Interviewer: The target is Killer protein from Bartonella, possibly one domain of it, and the binder is a nanobody. Each chain is numbered sequentially.
Target sequence: MAIVSFKHKGLKLFFETGSHKGIQSAHAKKLANILVILDTISSPEQVTIKSYRLHALTGDLKGYWSMRVSANWRVTFRFIGTDIELVDYQDYH
Starting nanobody: DVQLQASGGGSVQAGGSLRLSCVASQNLSLLIAMGWYRQVPGSQRERVALIFDGKISLAGSVEGRFTISRDNAKNSIYLQMNNLKPEDSAVYYCRAIDPTFYWGQGTQVTVSS

Folding the sequences together gives this model.
Amino acid sequence: MAIVSFKHKGLKLFFETGSHKGIQSAHAKKLANILVILDTISSPEQVTIKSYRLHALTGDLKGYWSMRVSANWRVTFRFIGTDIELVDYQDYH
Amino acid sequence: DVQLQASGGGSVQAGGSLRLSCVASQNLSLLIAMGWYRQVPGSQRERVALIFDGKISLAGSVEGRFTISRDNAKNSIYLQMNNLKPEDSAVYYCRAIDPTFYWGQGTQVTVSS
Repeated sequence: MAIVSFKHKGLKLFFETGSHKGIQSAHAKKLANILVILDTISSPEQVTIKSYRLHALTGDLKGYWSMRVSANWRVTFRFIGTDIELVDYQDYH
Repeated sequence: DVQLQASGGGSVQAGGSLRLSCVASQNLSLLIAMGWYRQVPGSQRERVALIFDGKISLAGSVEGRFTISRDNAKNSIYLQMNNLKPEDSAVYYCRAIDPTFYWGQGTQVTVSS
């Protein structure tokens, strides 16, 4: 039950050091909450807060999950066993 | 910025106990999360125990042996480590989140067989 890899380098730096260099500072609180959730869960059912809008992705991103950061921004990731891999942070306009 | 001071490390025999303390420079009630990580040389830091959203998350390898607690009046969190094993030997780091991520200085725990 841990994040084992990041796709997004700025988000990795934030998680590892607290640096905002590569994330939007306005998202820092939401990103910190999301990252702690991802580092502590083993399955998608453990995300119970509705405002994160957790849902499975389809098509080319089948196997990935999405959580809402803001109206246009998402964190995406996939499970590998009980761990989380390929955590990304993207603008979805 | 949140400053964190960890203490309580040391050497013990297998089966022994230690209690780690971490004092924060801010009111703990303002933090999103706080807890303990550990690192063996050559490896990444791994989560040992975390308090988040009123819930405690423990690493599987320490479940039933370690307990995390907080004392808001002293701005402190504690890690009670019981039935210690040689595999628990590591540098232990206190971590706080608000809303960025902060580390304390490490404290060495050494468990001899």
Every structure, contact and ranking discussed here is computed from modelled interfaces, not measured. The first candidate has alanine in place of Pro99, in the nanobody's third binding loop, CDR3. What does the proline touch?

Designer: Pro99 packs against the target's Ala28 and Lys29. The alanine is predicted to boost binding, so it becomes the best design so far. Ala99 still packs against Lys29, and its backbone now hydrogen-bonds to the target's His20. Proline's ring restricts the backbone, so alanine's greater freedom plausibly helps. There are losses elsewhere: the binder's Tyr37 drops its hydrogen bond to the target's Asp39, and Ser57 no longer packs on Thr40.

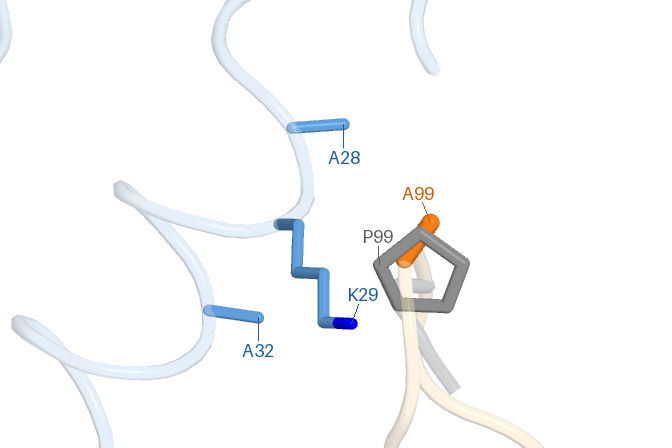
Alanine in place of Pro99, with the old side chain gray, the new one orange and the target's Ala28, Lys29 and Ala32 blue. Here and below, any dashes link polar atoms that lie close in one sampled model; some don't hold up in repeat predictions, and the text doesn't count them.

Interviewer: Now histidine in place of Phe52, in CDR2. What is the phenylalanine doing?

Designer: It lies against the target's Val36 and Ile37, a greasy stretch of helix. The histidine candidate ranks about level, so Phe52 stays. His52 keeps both of those contacts and adds a hydrogen bond to the target's Asn33. Other contacts shift in both directions: Asp98 gains a salt bridge with the target's Lys29, for instance, while Trp103 loses its hydrogen bond to the backbone of Glu16. Histidine is aromatic but more polar, so the new bond may simply offset a weaker greasy contact.

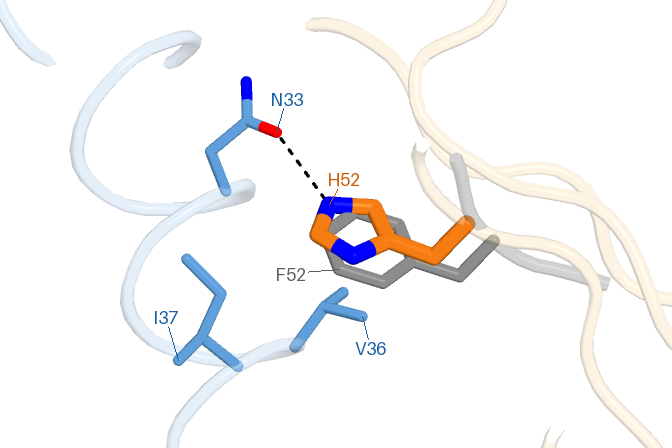
Histidine in place of Phe52, near the target's Asn33, Val36 and Ile37.

Interviewer: Next is leucine in place of Phe101, in CDR3.

Designer: Phe101 packs against four target residues: Phe14, Phe15, Ala32 and Leu35. With leucine there, the candidate ranks lower and is set aside. Leu101 still meets Phe14 and Phe15, and touches Gly18, but it loses Ala32 and Leu35. Asp98 gains a salt bridge with Lys29, which evidently doesn't make up the difference. Leucine is greasy too, but smaller and not aromatic, which probably explains the poorer fit.

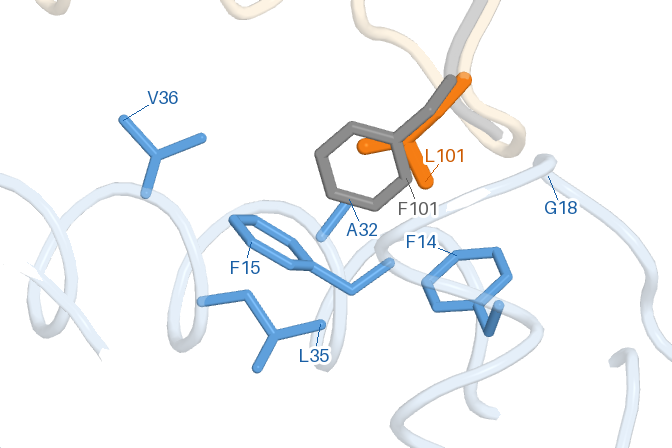
Leucine in place of Phe101, among the target's Phe14, Phe15, Gly18, Ala32, Leu35 and Val36.

Interviewer: Lysine in place of Asp98, also in CDR3, reverses a charge. Is the aspartate in contact with anything?

Designer: Only marginally, with the target's Lys29 and Ala32. The swap is predicted to leave binding about where it was, and Asp98 stays. Lys98 is just as peripheral. Around it, Tyr37 regains its hydrogen bond to Asp39, while Ala99 loses both its bond to His20 and its packing on Lys29. A side chain with so little contact probably has little say, whatever its charge.

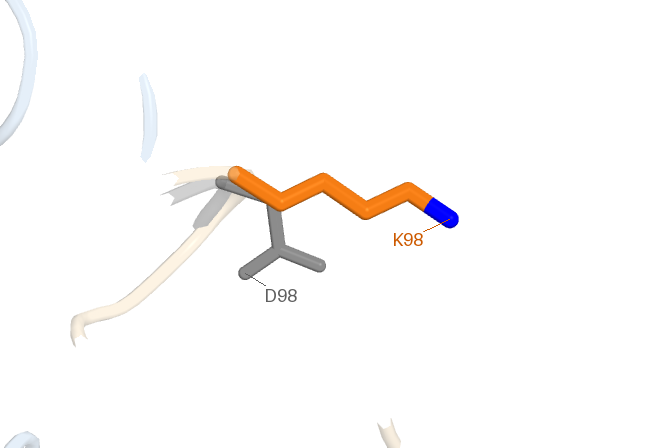
Lysine in place of Asp98, with no target residue close enough to be drawn.

Interviewer: And threonine in place of Ser57, in CDR2?

Designer: Ser57 just grazes the target's Thr40. The predicted ranking hardly moves, so serine remains. Thr57 grazes Thr40 and Met1, still without real packing. One extra methyl group is probably too little to build a contact here.

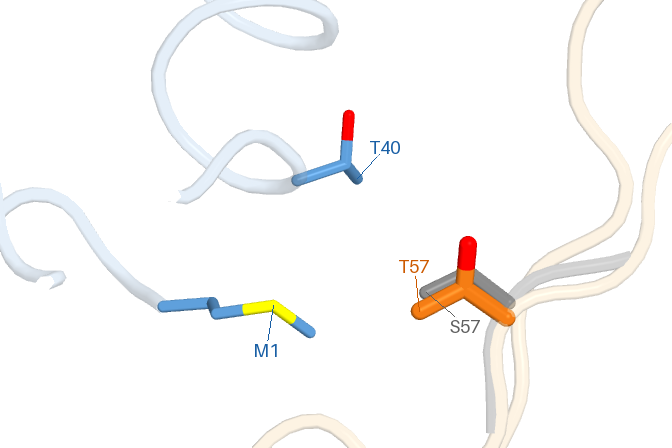
Threonine in place of Ser57, near the target's Met1 and Thr40.

Interviewer: Back to Phe101, this time with proline in its place. The phenylalanine still has its four partners?

Designer: Yes: Phe14, Phe15, Ala32 and Leu35. The proline candidate ranks far lower and is dropped. The model can't settle on a trustworthy placement for this nanobody on the target, so there are no new contacts to interpret. Proline is small, rigid and not aromatic, so it likely can't replace what phenylalanine provides.

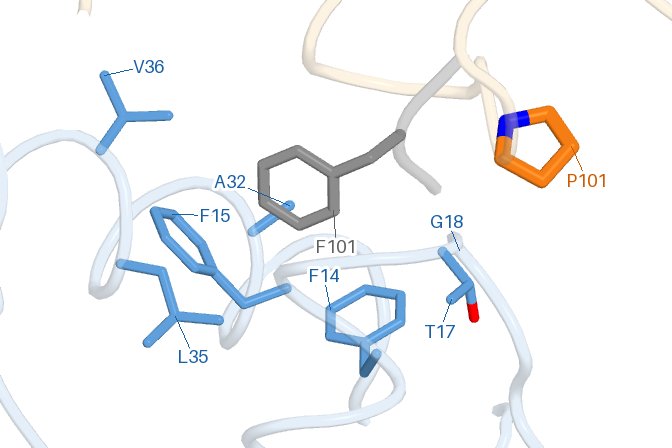
Proline in place of Phe101, laid onto the earlier design's pose, with the target's Phe14, Phe15, Thr17, Gly18, Ala32, Leu35 and Val36.

Interviewer: Histidine in place of Ser57 is a bigger step than threonine. The serine is still only grazing Thr40?

Designer: It is. Histidine is predicted to boost binding, and this candidate becomes the best design so far, carrying Ala99 and His57 together. His57 packs properly against Thr40. Tyr37 also bonds to Asp39 again, and Phe101 now reaches Val36. The likely reason is size: histidine's ring offers a surface that serine and threonine lack.

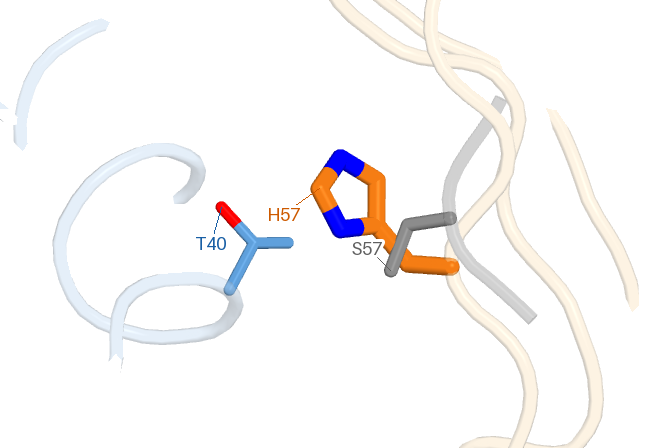
Histidine in place of Ser57, beside the target's Thr40.

Interviewer: Then tyrosine in place of Phe101, which keeps the ring and adds a hydroxyl.

Designer: Phe101 now packs against Phe14, Phe15, Ala32, Leu35 and Val36. Tyrosine is predicted to diminish binding, so phenylalanine is kept. Tyr101 holds Phe14, Phe15 and Ala32 and gains a hydrogen bond to Ala32's backbone, but gives up Leu35 and Val36. Nearby, Ile32 and Ala33 pick up packing on the target while Ala99 loses its own. A polar hydroxyl probably sits poorly in such a greasy pocket, even with a bonding partner.

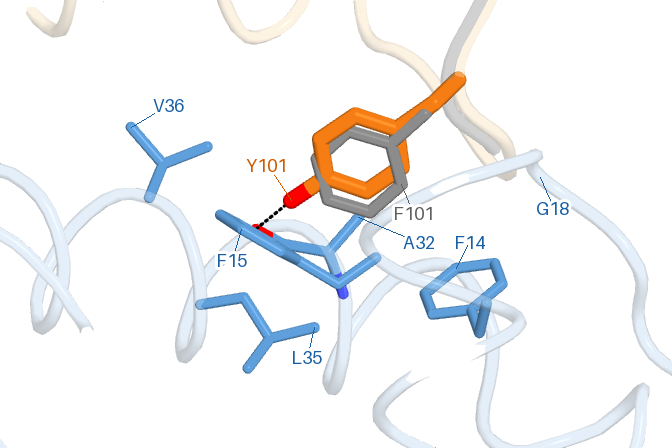
Tyrosine in place of Phe101, among the target's Phe14, Phe15, Gly18, Ala32, Leu35 and Val36.

Interviewer: Histidine in place of Phe52 comes round again, now alongside His57. Same contacts at the start?

Designer: The same: Val36 and Ile37. And again the ranking barely changes, so Phe52 stays. His52 bonds to Asn33 and packs on Val36, but this time loses Ile37. Tyr37's bond to Asp39 and Phe101's contact with Val36 also go, while Ile32 gains packing on Lys29 and Arg47 on Thr40. As before, a polar gain seems to trade against greasy contact.

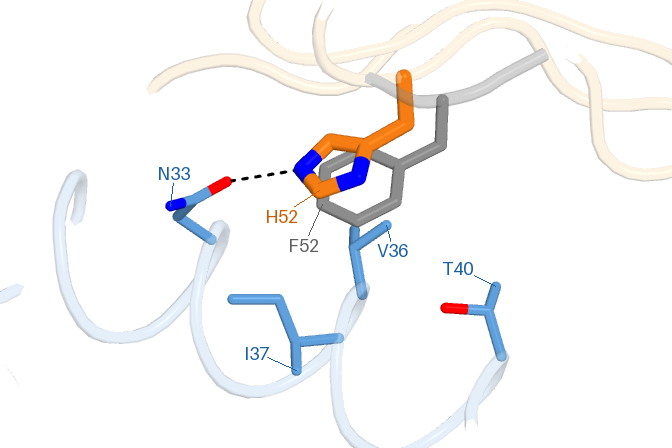
Histidine in place of Phe52 in the His57 design, near the target's Asn33, Val36, Ile37 and Thr40.

Interviewer: What about phenylalanine in place of Ile32, in CDR1?

Designer: Ile32 packs against the target's Asn33. The phenylalanine candidate ranks lower, and isoleucine is retained. Yet Phe32 keeps Asn33 and adds Val36, so the contact list doesn't explain the drop. Perhaps the larger ring is harder to accommodate.

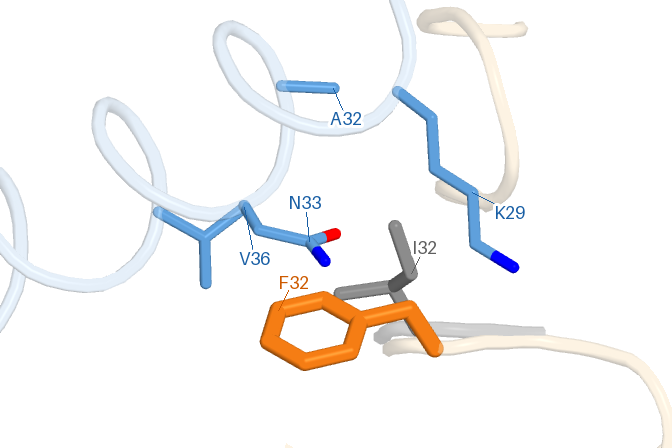
Phenylalanine in place of Ile32, near the target's Lys29, Ala32, Asn33 and Val36.

Interviewer: Alanine in place of Asp98 removes the charge altogether.

Designer: The aspartate is still at the fringe of Lys29 and Ala32. Removing it makes no real difference to predicted binding, and it stays. Ala98 is equally marginal, and Ala99 loses its packing on Lys29. That fits the lysine result: the side chain here seems to matter little.

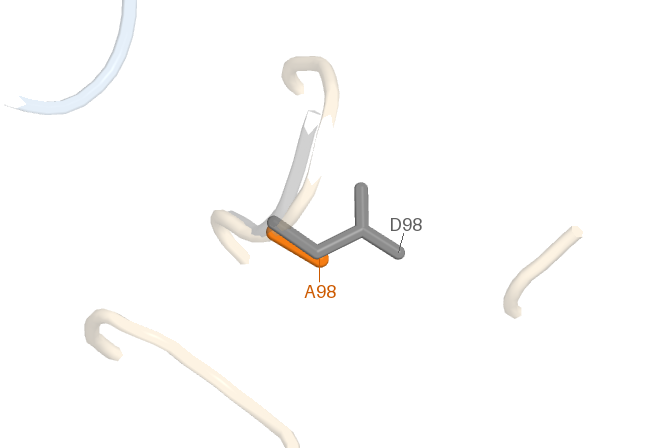
Alanine in place of Asp98, with no target residue close enough to be drawn.

Interviewer: Serine in place of Thr100, in CDR3, is a subtle change. What does the threonine hold?

Designer: A hydrogen bond to the backbone of the target's Gly18. The serine candidate ranks higher and becomes the best design so far, with Ala99, His57 and Ser100. Ser100 makes the same bond, and Tyr37 loses its bond to Asp39, so the contacts don't account for the gain. Serine keeps the hydroxyl without threonine's methyl, and that smaller size may suit the spot.

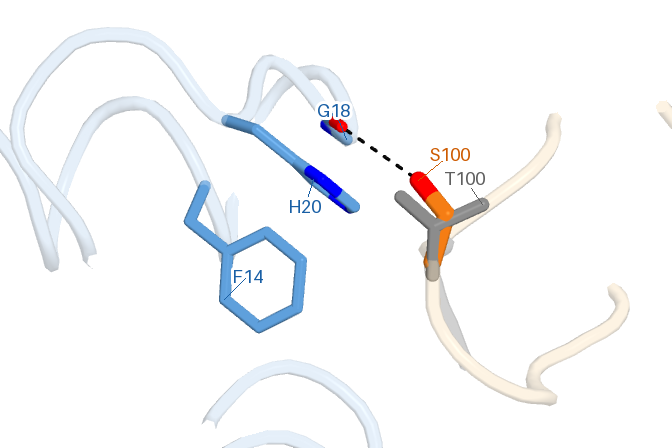
Serine in place of Thr100, near the target's Phe14, Gly18 and His20.

Interviewer: Tyrosine in place of Leu58, in CDR2?

Designer: Leu58 has no steady contact with the target. The tyrosine candidate ranks about the same, and leucine stays. Tyr58 finds no steady contact either, so a flat result is unsurprising.

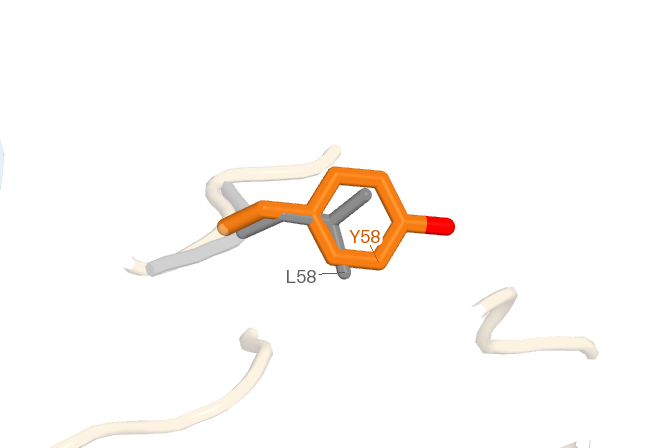
Tyrosine in place of Leu58, with no target residue close enough to be drawn.

Interviewer: Tryptophan in place of Phe52 puts a larger ring on Val36 and Ile37.

Designer: It is predicted to diminish binding, so phenylalanine holds its place. Trp52 touches the same two residues, but Phe101 loses Val36. Tryptophan's extra bulk may disturb the neighbouring packing.

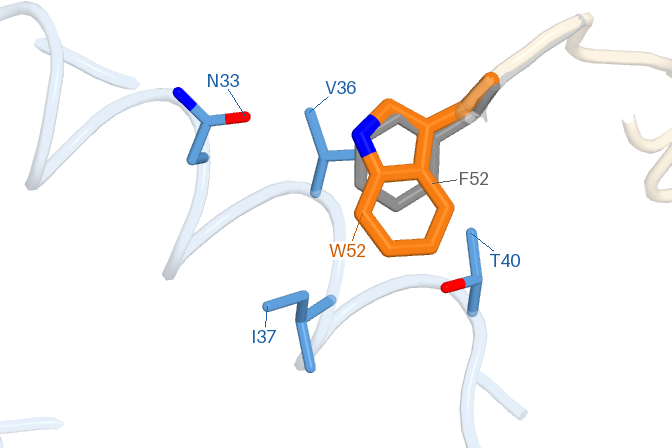
Tryptophan in place of Phe52, near the target's Asn33, Val36, Ile37 and Thr40.

Interviewer: Leucine in place of Phe101 returns, on a design that now has His57 and Ser100.

Designer: The phenylalanine has all five greasy partners here: Phe14, Phe15, Ala32, Leu35 and Val36. Leucine sends this candidate far down the predicted ranking, and it is rejected. Leu101 keeps Phe14 and Phe15 and touches Gly18, but misses the other three. Tyr37 regains its bond to Asp39 without rescuing it. The smaller, non-aromatic side chain again looks like the likely cause.

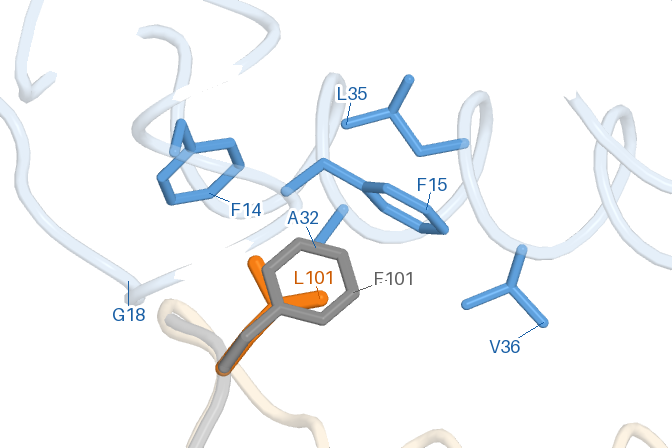
Leucine in place of Phe101 in the Ser100 design, among the target's Phe14, Phe15, Gly18, Ala32, Leu35 and Val36.

Interviewer: And leucine in place of Ile32, which packs on Asn33?

Designer: No clear change in predicted binding, so Ile32 remains. Leu32 packs on Asn33 as well. Tyr37 gains its bond to Asp39, while Ala99 loses its bond to His20. The two side chains are alike in size and greasiness, which fits the tie.

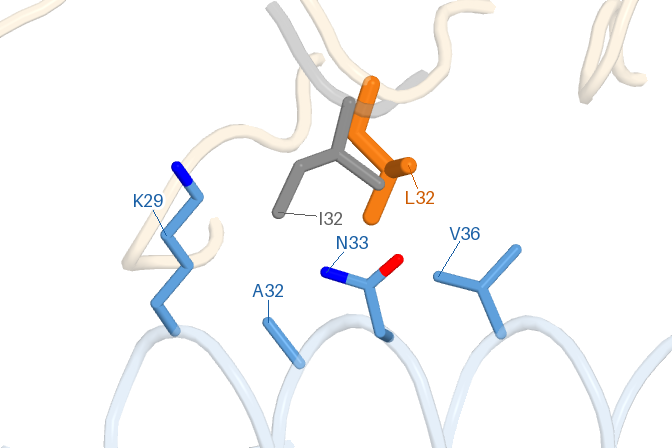
Leucine in place of Ile32, near the target's Lys29, Ala32, Asn33 and Val36.

Interviewer: Threonine in place of Ile97, in CDR3, swaps a greasy side chain for a more polar one. What would be given up?

Designer: Ile97's packing on the target's Val36. Even so, the mutation is predicted to boost binding, and the candidate becomes the best design so far. Thr97 only skims Ala32 and Val36, but Ala33 in CDR1 now packs on Val36, and Tyr37 bonds to Asp39. Possibly the smaller, more polar side chain lets its neighbours settle better, though the contacts can't prove it.

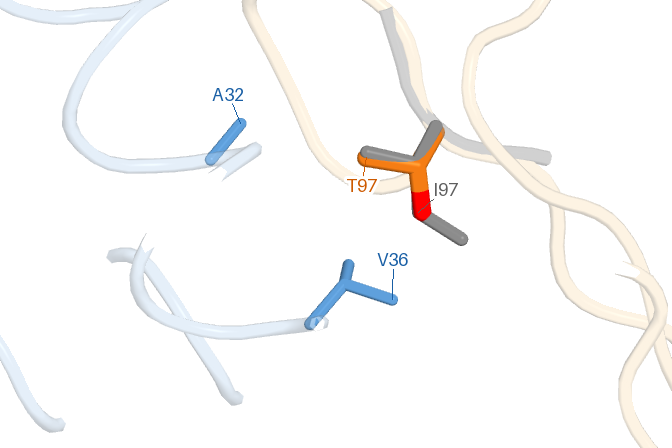
Threonine in place of Ile97, near the target's Ala32 and Val36.

Interviewer: Where does the design end up?

Designer: That threonine candidate is the overall best. It carries four mutations, Ala99, His57, Ser100 and Thr97, and ranks far higher than the start in predicted binding.
Final nanobody: DVQLQASGGGSVQAGGSLRLSCVASQNLSLLIAMGWYRQVPGSQRERVALIFDGKIHLAGSVEGRFTISRDNAKNSIYLQMNNLKPEDSAVYYCRATDASFYWGQGTQVTVSS

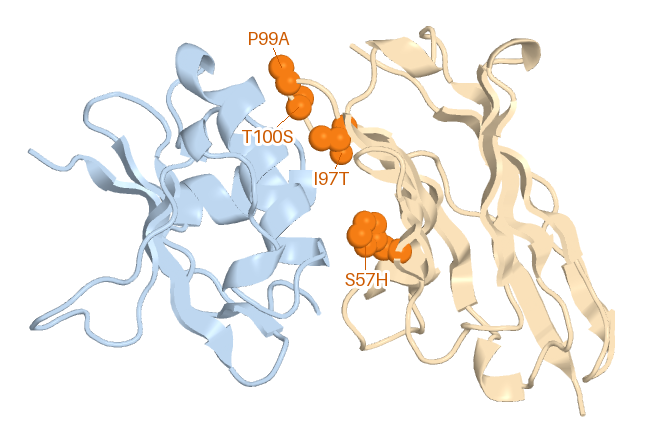
The whole final complex, target pale blue and binder pale orange, with the side chains that differ from the start as orange spheres.

Interviewer: So what does this target want from a binder?

Designer: Above all, the predictions favor phenylalanine at 101, set among Phe14, Phe15, Ala32, Leu35 and Val36. Leucine, tyrosine and proline all rank lower there, so avoid losing the ring or adding a hydroxyl.

At 52, facing Val36 and Ile37, they favor a mid-sized aromatic: phenylalanine and histidine tie, while tryptophan falls behind. At 32, against Asn33, isoleucine and leucine do equally well and phenylalanine does worse.

At 57, histidine's ring suits Thr40 better than serine or threonine. Position 99 favors alanine over proline, 100 favors serine over threonine while keeping the bond to Gly18, and 97 favors threonine over isoleucine. Each of those three rests on a single comparison, and the reasons at 100 and 97 are unclear.

Positions 98 and 58 look tolerant of the changes tried, so they offer little leverage. Arg47, with its salt bridge to Asp39, and Arg95 and Trp103, which bond to the backbones of Phe15 and Glu16, are in the final modelled interface too. They are never varied, so their importance is only presumed.

One caution: don't judge a candidate by a single hydrogen bond. Tyr37's bond to Asp39 comes and goes in candidates that rank higher, level and lower alike.